# Side-chain edits in a nanobody modelled against Immunity protein 51

The target is Immunity protein 51 of a polymorphic toxin system: MTADRETFDPLVLIEYDHRPGSYGLLLTDDRMVEVDEAFEAAGQQNGGYGWEAVARSAVRTRAPHLEGRFRYDPEAGMFVAYGDDGAALRELGALLAEAFRDRAALRGLLDAADPDWFD

The starting nanobody, numbered sequentially along its chain, is: EVQLLESGGGEVQPGGSLRLSCAASGFTISSLLMSWYRQAPGKQREWVSTIYFRGRTDYAESVKGRFTISRDNAKNTLYLQMSSLRAEDTAVYYCARFNLRNLPYLLIVKPDVWGQGTLVTVKP

Predicted structure:
């Protein structure tokens, strides 16, 4: 139930073999391109840092109970959130997957984000 | 085509230092997770250290404070600076690559490419 890829595709939740109980929630640029239009319309770069901004916006506006339960480590082509709280990361995955599937929701998150998060 | 090649191993006295290198070819090490592992005689291969995308590092407790992982993206090379070496550090050291793109549904990730290893011997 909780690990079903369909609940938060295109995001993937992984556990690192070298650090059991340590998780990463990932989104890669090969999937990000499917929503380029929403980022372009908002005047923002679509990439790992852009999705960090979306994640921070989602946490602030829709899921403040997640604040502080994970950290971010993206690069240009990959969004990464990580931590040892798998339940929190699954909730974040569901929020971002919803935004991925609903362009109006994604645009709302982009518009609500702090401009400083996009750089 | 894709290869990792370790070098810099050798014999050293207790308390000594060595720097291991891992030259990557067939791919660029920037934007990837890279790790060092080691395998002592008669033991299972164990994780030593990882460097993440933004340069965040992590270490096994047994080497923390003595080993430093780093990389030089211009030379496409991963390093392990080892100091305060002990007999228990004697092992074949391997560098390894993670590929976090196009992952299957599986939730546990392991390295996908390994080097051949370089032997470090700390004399008794």
């Amino acid at each position: 139930m909780t690990a079903d890829r369909e609940t938060f595709d295109p995001l993937v939740l992984i556990e690192y073999d070298h650090r059991p109980g340590s998780y990463g929630l990932l989104l890669t640029d090969d999937r990000m391109v499917e929503v380029d239009e929403a980022f372009e319309a908002a005047g923002q770069q679509n990439g790992g840092y852009g999705w960090e901004a979306v994640a921070r916006s989602a946490v602030r506006t829709r899921a403040p109970h997640l604040e502080g339960r994970f950290r971010y480590d993206p690069e240009a082509g990959m969004f990464v959130a990580y931590g040892d709280d798998g339940a929190a990361l699954r909730e974040l995955g569901a929020l971002l997957a919803e935004a991925f599937r609903d362009r109006a929701a994604l645009r709302g998150l982009l518009d609500a984000a702090d401009p400083d998060w996009f750089d | 085509e894709v290869q990792l090649l370790e070098s810099g191993g050798g014999e050293v006295q207790p308390g000594g230092s060595l720097r291991l290198s891992c030259a990557a070819s067939g791919f660029t090490i920037s934007s990837l997770l890279m790790s060092w592992y080691r395998q002592a005689p008669g033991k299972q291969r164990e994780w030593v250290s990882t460097i993440y995308f933004r340069g965040r590092t992590d270490y096994a407790e047994s080497v923390k404070g003595r080993f430093t992982i780093s990389r030089d993206n211009a030379k496409n090379t991963l390093y392990l600076q080892m100091s305060s070496l002990r007999a228990e550090d004697t092992a074949v050291y391997y560098c390894a690559r993670f590929n976090l793109r196009n992952l299957p549904y599986l939730l546990i990730v392991k390295p996908d490419v390994w080097g051949q290893g370089t032997l470090v011997t700390v004399k008794p």

All structures and outcomes here come from computation, and none has been measured.

## V109W

Binder Val109, in CDR3, rests against target Ile14 and Tyr16 and pairs its backbone with Glu15 and Asp17. In predicted binding, the V109W variant is impaired, so valine stays.

Tryptophan keeps these contacts, but binder Arg54, Phe98 and Leu100 lose interactions with target Pro74, His18 and Leu26, respectively. The bulky ring may fit only by unsettling other parts of the interface.

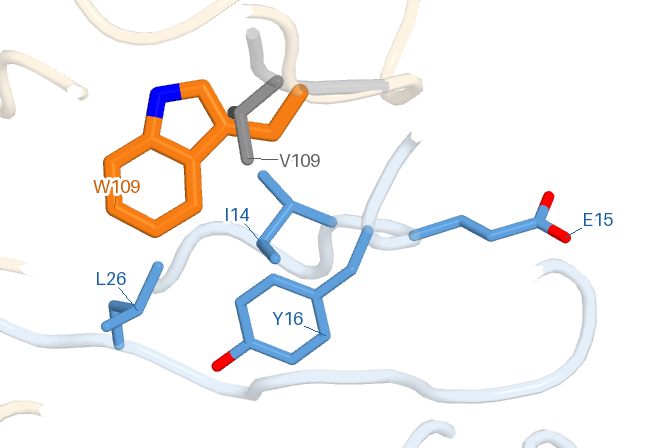
V109W, with the old side chain gray, the new one orange, and target Ile14, Glu15, Tyr16 and Leu26 blue. Throughout, dashed lines are the polar contacts of just the one model drawn; a bond that most other predictions lack is treated as absent in the text.

## R54W

Binder Arg54, in CDR2, forms a salt bridge with target Glu52, lies against Tyr49 and Pro74, and hydrogen-bonds to the Pro74 backbone. For the R54W variant, modelled binding deteriorates sharply, and arginine is retained.

The complex can no longer be modelled reliably, so the new contacts are unknown. A rigid, neutral ring probably cannot replace arginine's reach and charge.

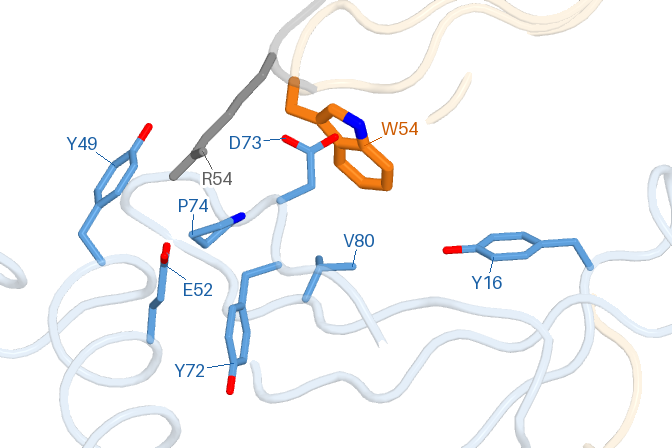
R54W, with target Tyr49, Glu52 and Pro74.

## V109N

This edit puts a polar amide in place of binder Val109, which touches target Ile14 and Tyr16. When V109N enters the best design so far, predicted binding declines, and the edit is dropped.

Asparagine keeps the local contacts, but the backbone hydrogen bond from binder Leu107 to target Glu15 disappears, among other shifts. Together with V109W, this suggests that a compact, nonpolar side chain best suits this target strand.

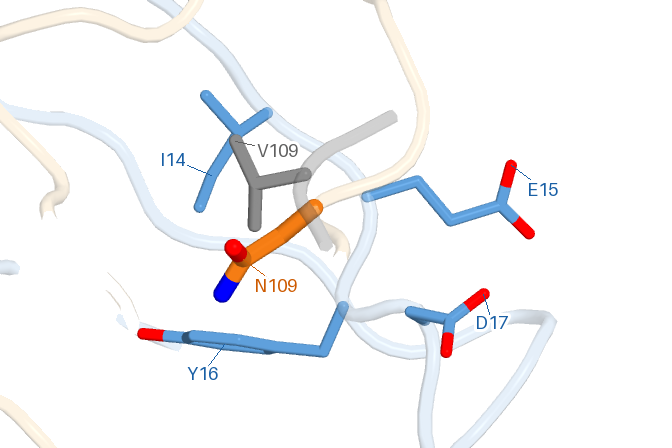
V109N, with target Ile14, Glu15, Tyr16 and Asp17.

## Y105D

Binder Tyr105, in CDR3, lies across target Ala3, Asp4 and Arg5 and hydrogen-bonds to the Ala3 backbone. Y105D is predicted to leave the nanobody better able to bind, and it is carried forward.

Aspartate only grazes target Arg5, while the backbone of binder Pro104 gains a hydrogen bond to that residue. A short acid may let the loop settle beside the positive charge, though these sparse contacts explain the gain only partly.

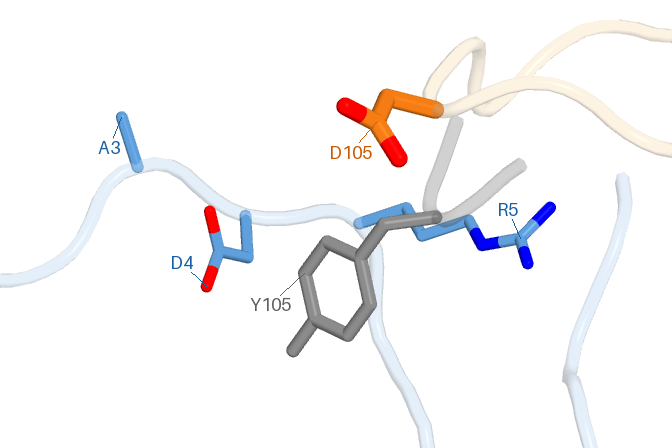
Y105D, with target Ala3, Asp4 and Arg5.

## I108T

Binder Ile108, in CDR3, leans on target Glu15 and Asp17. The computed verdict on I108T is essentially unchanged binding, so isoleucine remains.

Threonine still touches target Asp17 and hydrogen-bonds to Glu15, and nearby binder residues gain contacts with target Arg5 and Ile14. The new polar bonds may only repay the cost of displacing water.

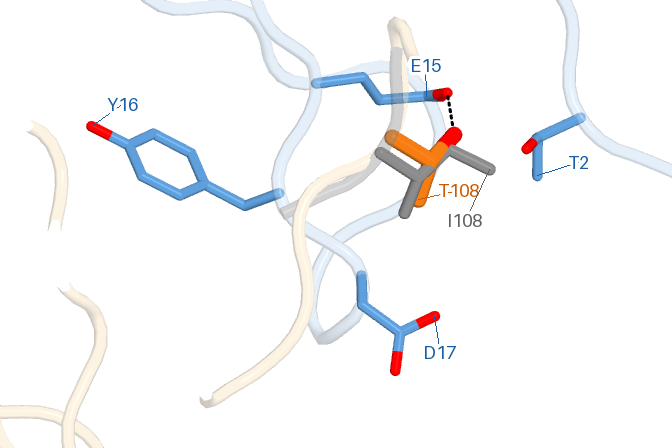
I108T, with target Glu15, Tyr16 and Asp17.

## D58Y

Binder Asp58, in CDR2, makes a salt bridge with target Arg19. Adding D58Y is expected to make binding much weaker, and the edit is set aside.

No dependable arrangement of the complex emerges. Tyrosine removes the negative charge and adds bulk where binder Trp47 and Tyr59 also meet target Arg19, and either change could be responsible.

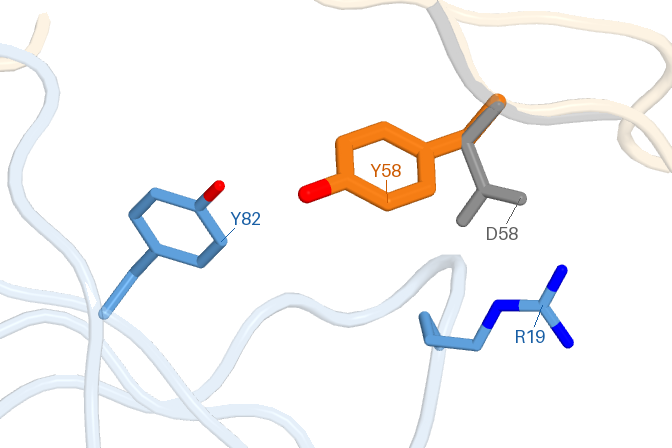
D58Y laid onto the earlier design's pose, with target Arg19 and Tyr82.

## L107T

Binder Leu107, in CDR3, meets target Glu15 through a hydrogen bond between their backbones. In modelled binding, the L107T variant is improved, and it becomes the best design so far.

Threonine preserves that bond. Although a few contacts lapse elsewhere, binder Asp105 now touches target Phe8, hydrogen-bonds to the Leu13 backbone and forms a salt bridge with Arg90. Beta-branched threonine favors an extended backbone, which may align CDR3 with the target strand and bring the aspartate to these partners.

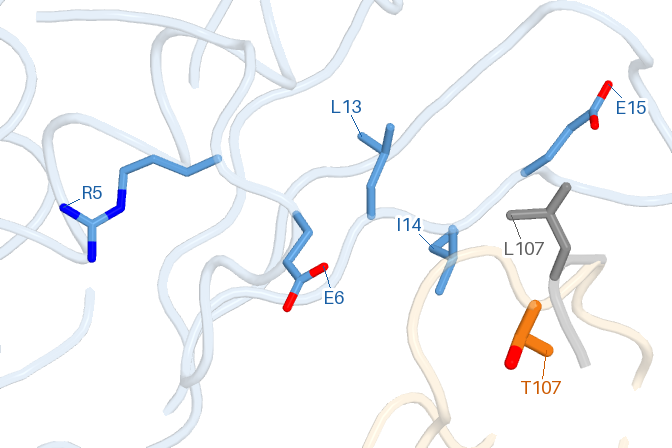
L107T, with target Arg5, Leu13, Ile14 and Glu15.

## R101T

Binder Arg101, in CDR3, forms salt bridges with target Asp29 and Glu75, hydrogen-bonds to the Gly77 backbone, and touches Thr28 and Met78. For the R101T variant, binding is predicted to deteriorate, so arginine stays.

Threonine merely brushes target Met78. The likely cause is that a short, neutral side chain can neither span this acidic patch nor complement its charge.

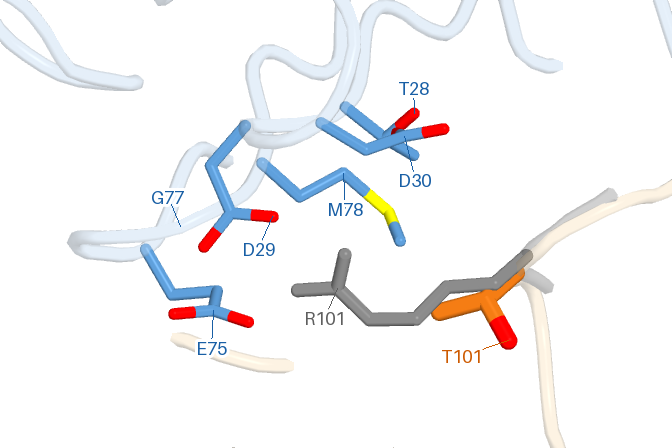
R101T, with target Asp29, Glu75, Gly77 and Met78.

## R56S

In the best design so far, Arg56 of CDR2 lies against target Tyr82. When R56S is introduced, computed binding declines, and the edit is discarded.

Serine scarcely reaches the ring. Binder Tyr52 and Arg54 also lose contact with target Tyr16 and Asp73, and the salt bridge from binder Asp105 to target Arg90 opens. The long arginine may help seat the wider interface.

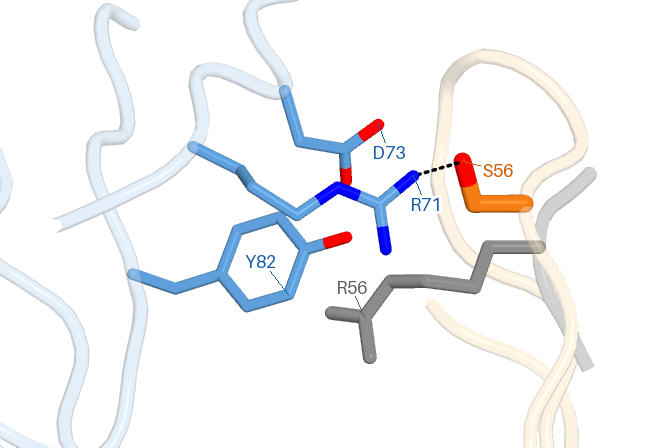
R56S, with target Arg71, Asp73 and Tyr82.

## R56M

Here a long, uncharged side chain replaces binder Arg56 beside target Tyr82. The R56M variant is predicted to be less able to bind, and arginine again stays.

Methionine touches target Tyr82 and Arg71, yet binder Tyr52 and Arg54 lose the same contacts as with serine. Length alone seems insufficient, and positive charge near target Asp73 may be what both replacements lack.

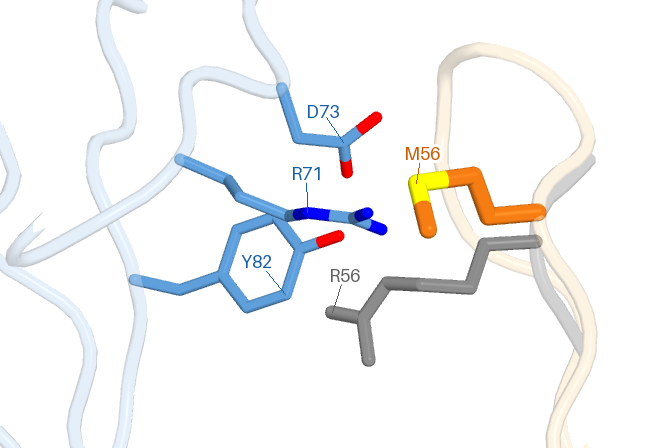
R56M, with target Arg71, Asp73 and Tyr82.

## D105E

Binder Asp105 engages target Phe8, Arg90 and the Leu13 backbone, and glutamate lengthens it by a methylene group. The modelled verdict on D105E is reduced binding, so aspartate is kept.

Glutamate holds on to target Phe8 and Leu13 but loses the salt bridge with Arg90. The placement of the charge appears to matter as well as its sign.

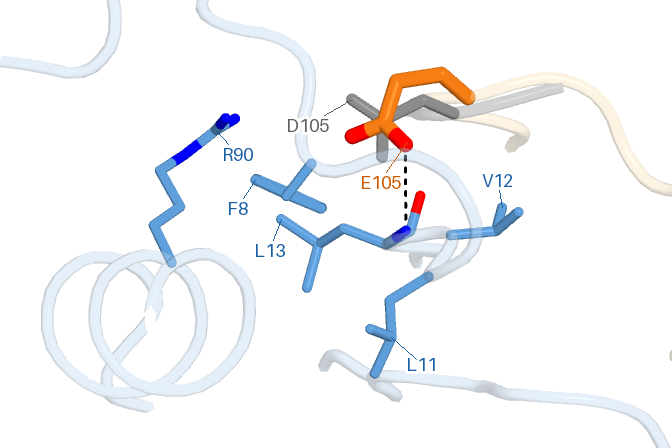
D105E, with target Phe8, Leu13 and Arg90.

## I108V

Binder Ile108 now touches only target Asp17. Adding I108V should, by prediction, make binding little different, and the edit is not adopted.

Valine makes the same contact, and nothing shifts elsewhere. Isoleucine's extra carbon apparently contributes little.

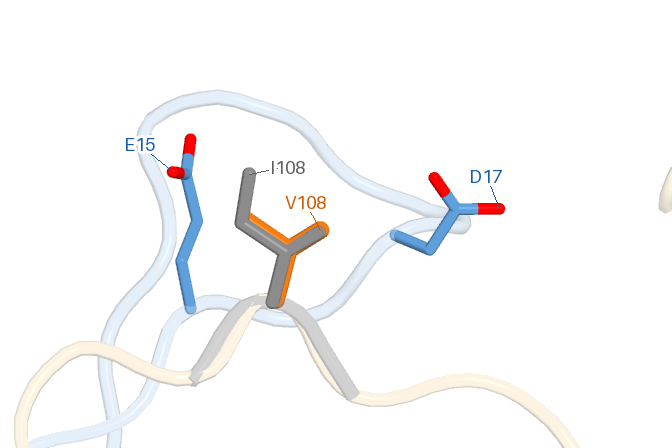
I108V, with target Glu15 and Asp17.

## I108T alongside Thr107

Threonine again replaces binder Ile108 against target Asp17, this time in a design carrying Thr107. In computed binding, the I108T variant is about unchanged, and isoleucine remains.

Threonine keeps the contact with target Asp17, here without a hydrogen bond to Glu15. The similar outcome with and without that bond suggests a tolerant position.

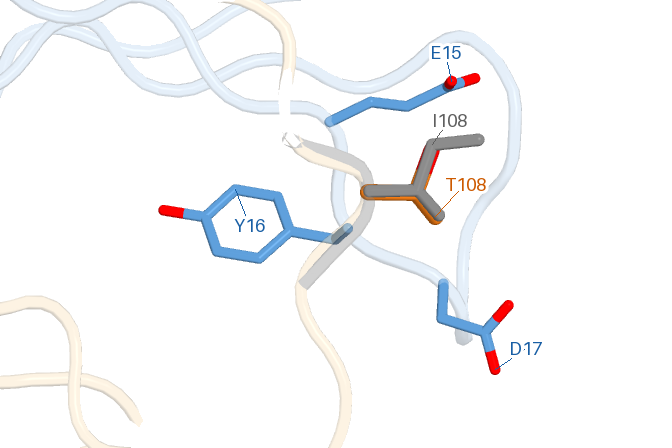
I108T, with target Glu15, Tyr16 and Asp17.

## L100M

Binder Leu100, in CDR3, sits against target Leu26 and Met78. For the L100M variant, predicted binding persists at about the same level, so leucine stays.

Methionine retains both contacts and also reaches target Ile14 and Tyr16. The cost of ordering a more flexible side chain may offset the broader hydrophobic contact.

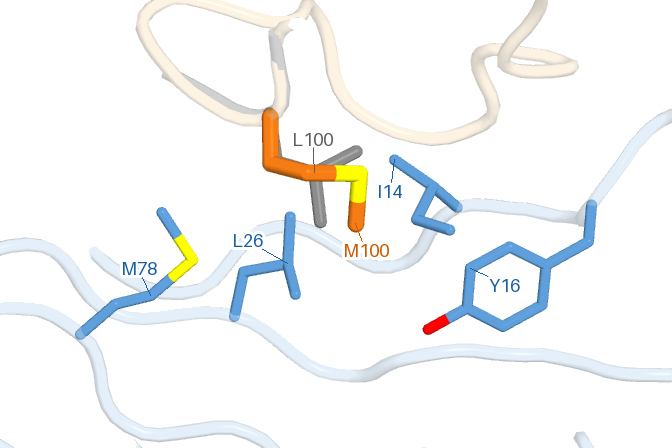
L100M, with target Ile14, Tyr16, Leu26 and Met78.

## D105Y

This edit restores the original tyrosine in place of binder Asp105, which meets target Phe8, Leu13 and Arg90. When D105Y enters the best design so far, modelled binding declines, and aspartate is retained.

Tyrosine spreads over target Asp4, Arg5, Phe8 and Leu13. However, it loses the bond to the Leu13 backbone and offers Arg90 a hydrogen bond instead of a salt bridge. A well-placed charge seems worth more here than a larger footprint.

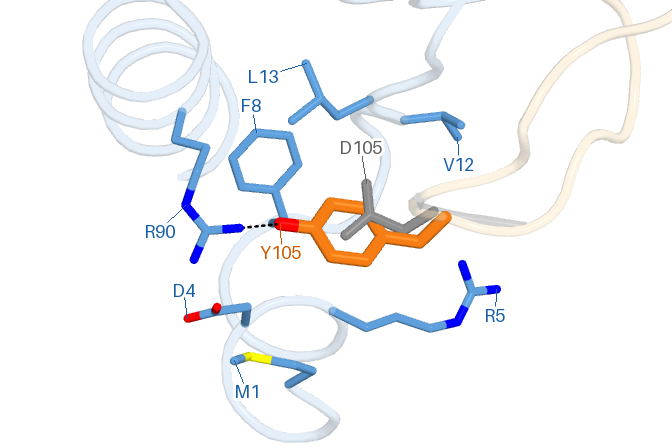
D105Y, with target Asp4, Arg5, Phe8, Leu13 and Arg90.

## L106G

Binder Leu106, in CDR3, pairs its backbone with that of target Leu13. L106G is expected to leave the nanobody better able to bind, and it is carried forward.

Glycine makes the same bond, so the contacts do not explain the gain. It may ease backbone strain where the loop joins the target strand.

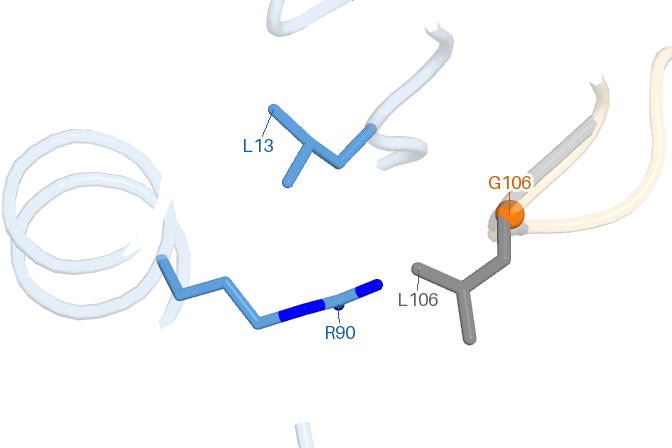
L106G, with target Leu13 and Arg90.

## Y105D, L106G and L107T together

The best design overall carries these three adjacent CDR3 edits and ranks far above the start in predicted binding, with a confidently modelled interface.

Its sequence is: EVQLLESGGGEVQPGGSLRLSCAASGFTISSLLMSWYRQAPGKQREWVSTIYFRGRTDYAESVKGRFTISRDNAKNTLYLQMSSLRAEDTAVYYCARFNLRNLPDGTIVKPDVWGQGTLVTVKP

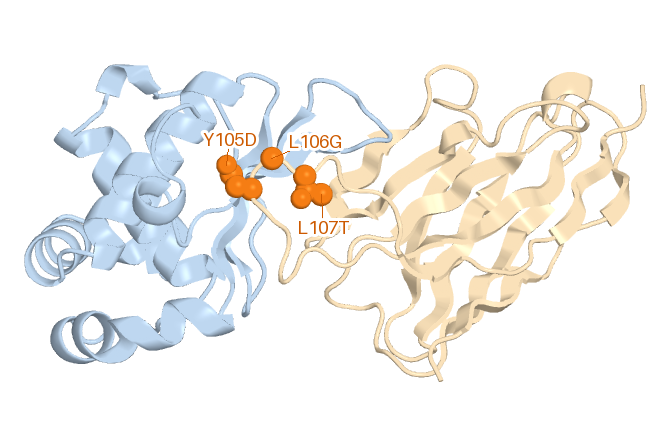
The whole complex, with the target pale blue, the binder pale orange, and Y105D, L106G and L107T as orange spheres.

## What this target wants from a binder

The predictions favor a CDR3 that runs along the target strand, with binder positions 106, 107 and 109 bonding to the backbone of target Leu13, Glu15 and Asp17. Glycine at 106 and threonine at 107 are preferred to leucine, and compact valine at 109 to tryptophan or asparagine.

They also favor complementary charges of suitable length: binder Asp58 against target Arg19, binder Asp105 against target Arg90, and binder Arg101 between target Asp29 and Glu75. Arginine is preferred at binder positions 54 and 56, near target Glu52 and Asp73, although those salt bridges vary between models and Arg54 touches only target Tyr49 in the final one.

Nonpolar and aromatic contacts complete the modelled interface. Binder Leu33, Trp47, Tyr52, Phe53 and Phe98, none of them varied, cover target Tyr16, His18, Met78 and Val80. Binder position 100 accepts leucine or methionine, and 108 accepts isoleucine, valine or threonine.

Above all, the predictions disfavor aromatic replacements for binder Arg54 and Asp58. They also count against neutralizing Arg56 or Arg101 and against enlarging Asp105, even when the larger residue touches more of the target.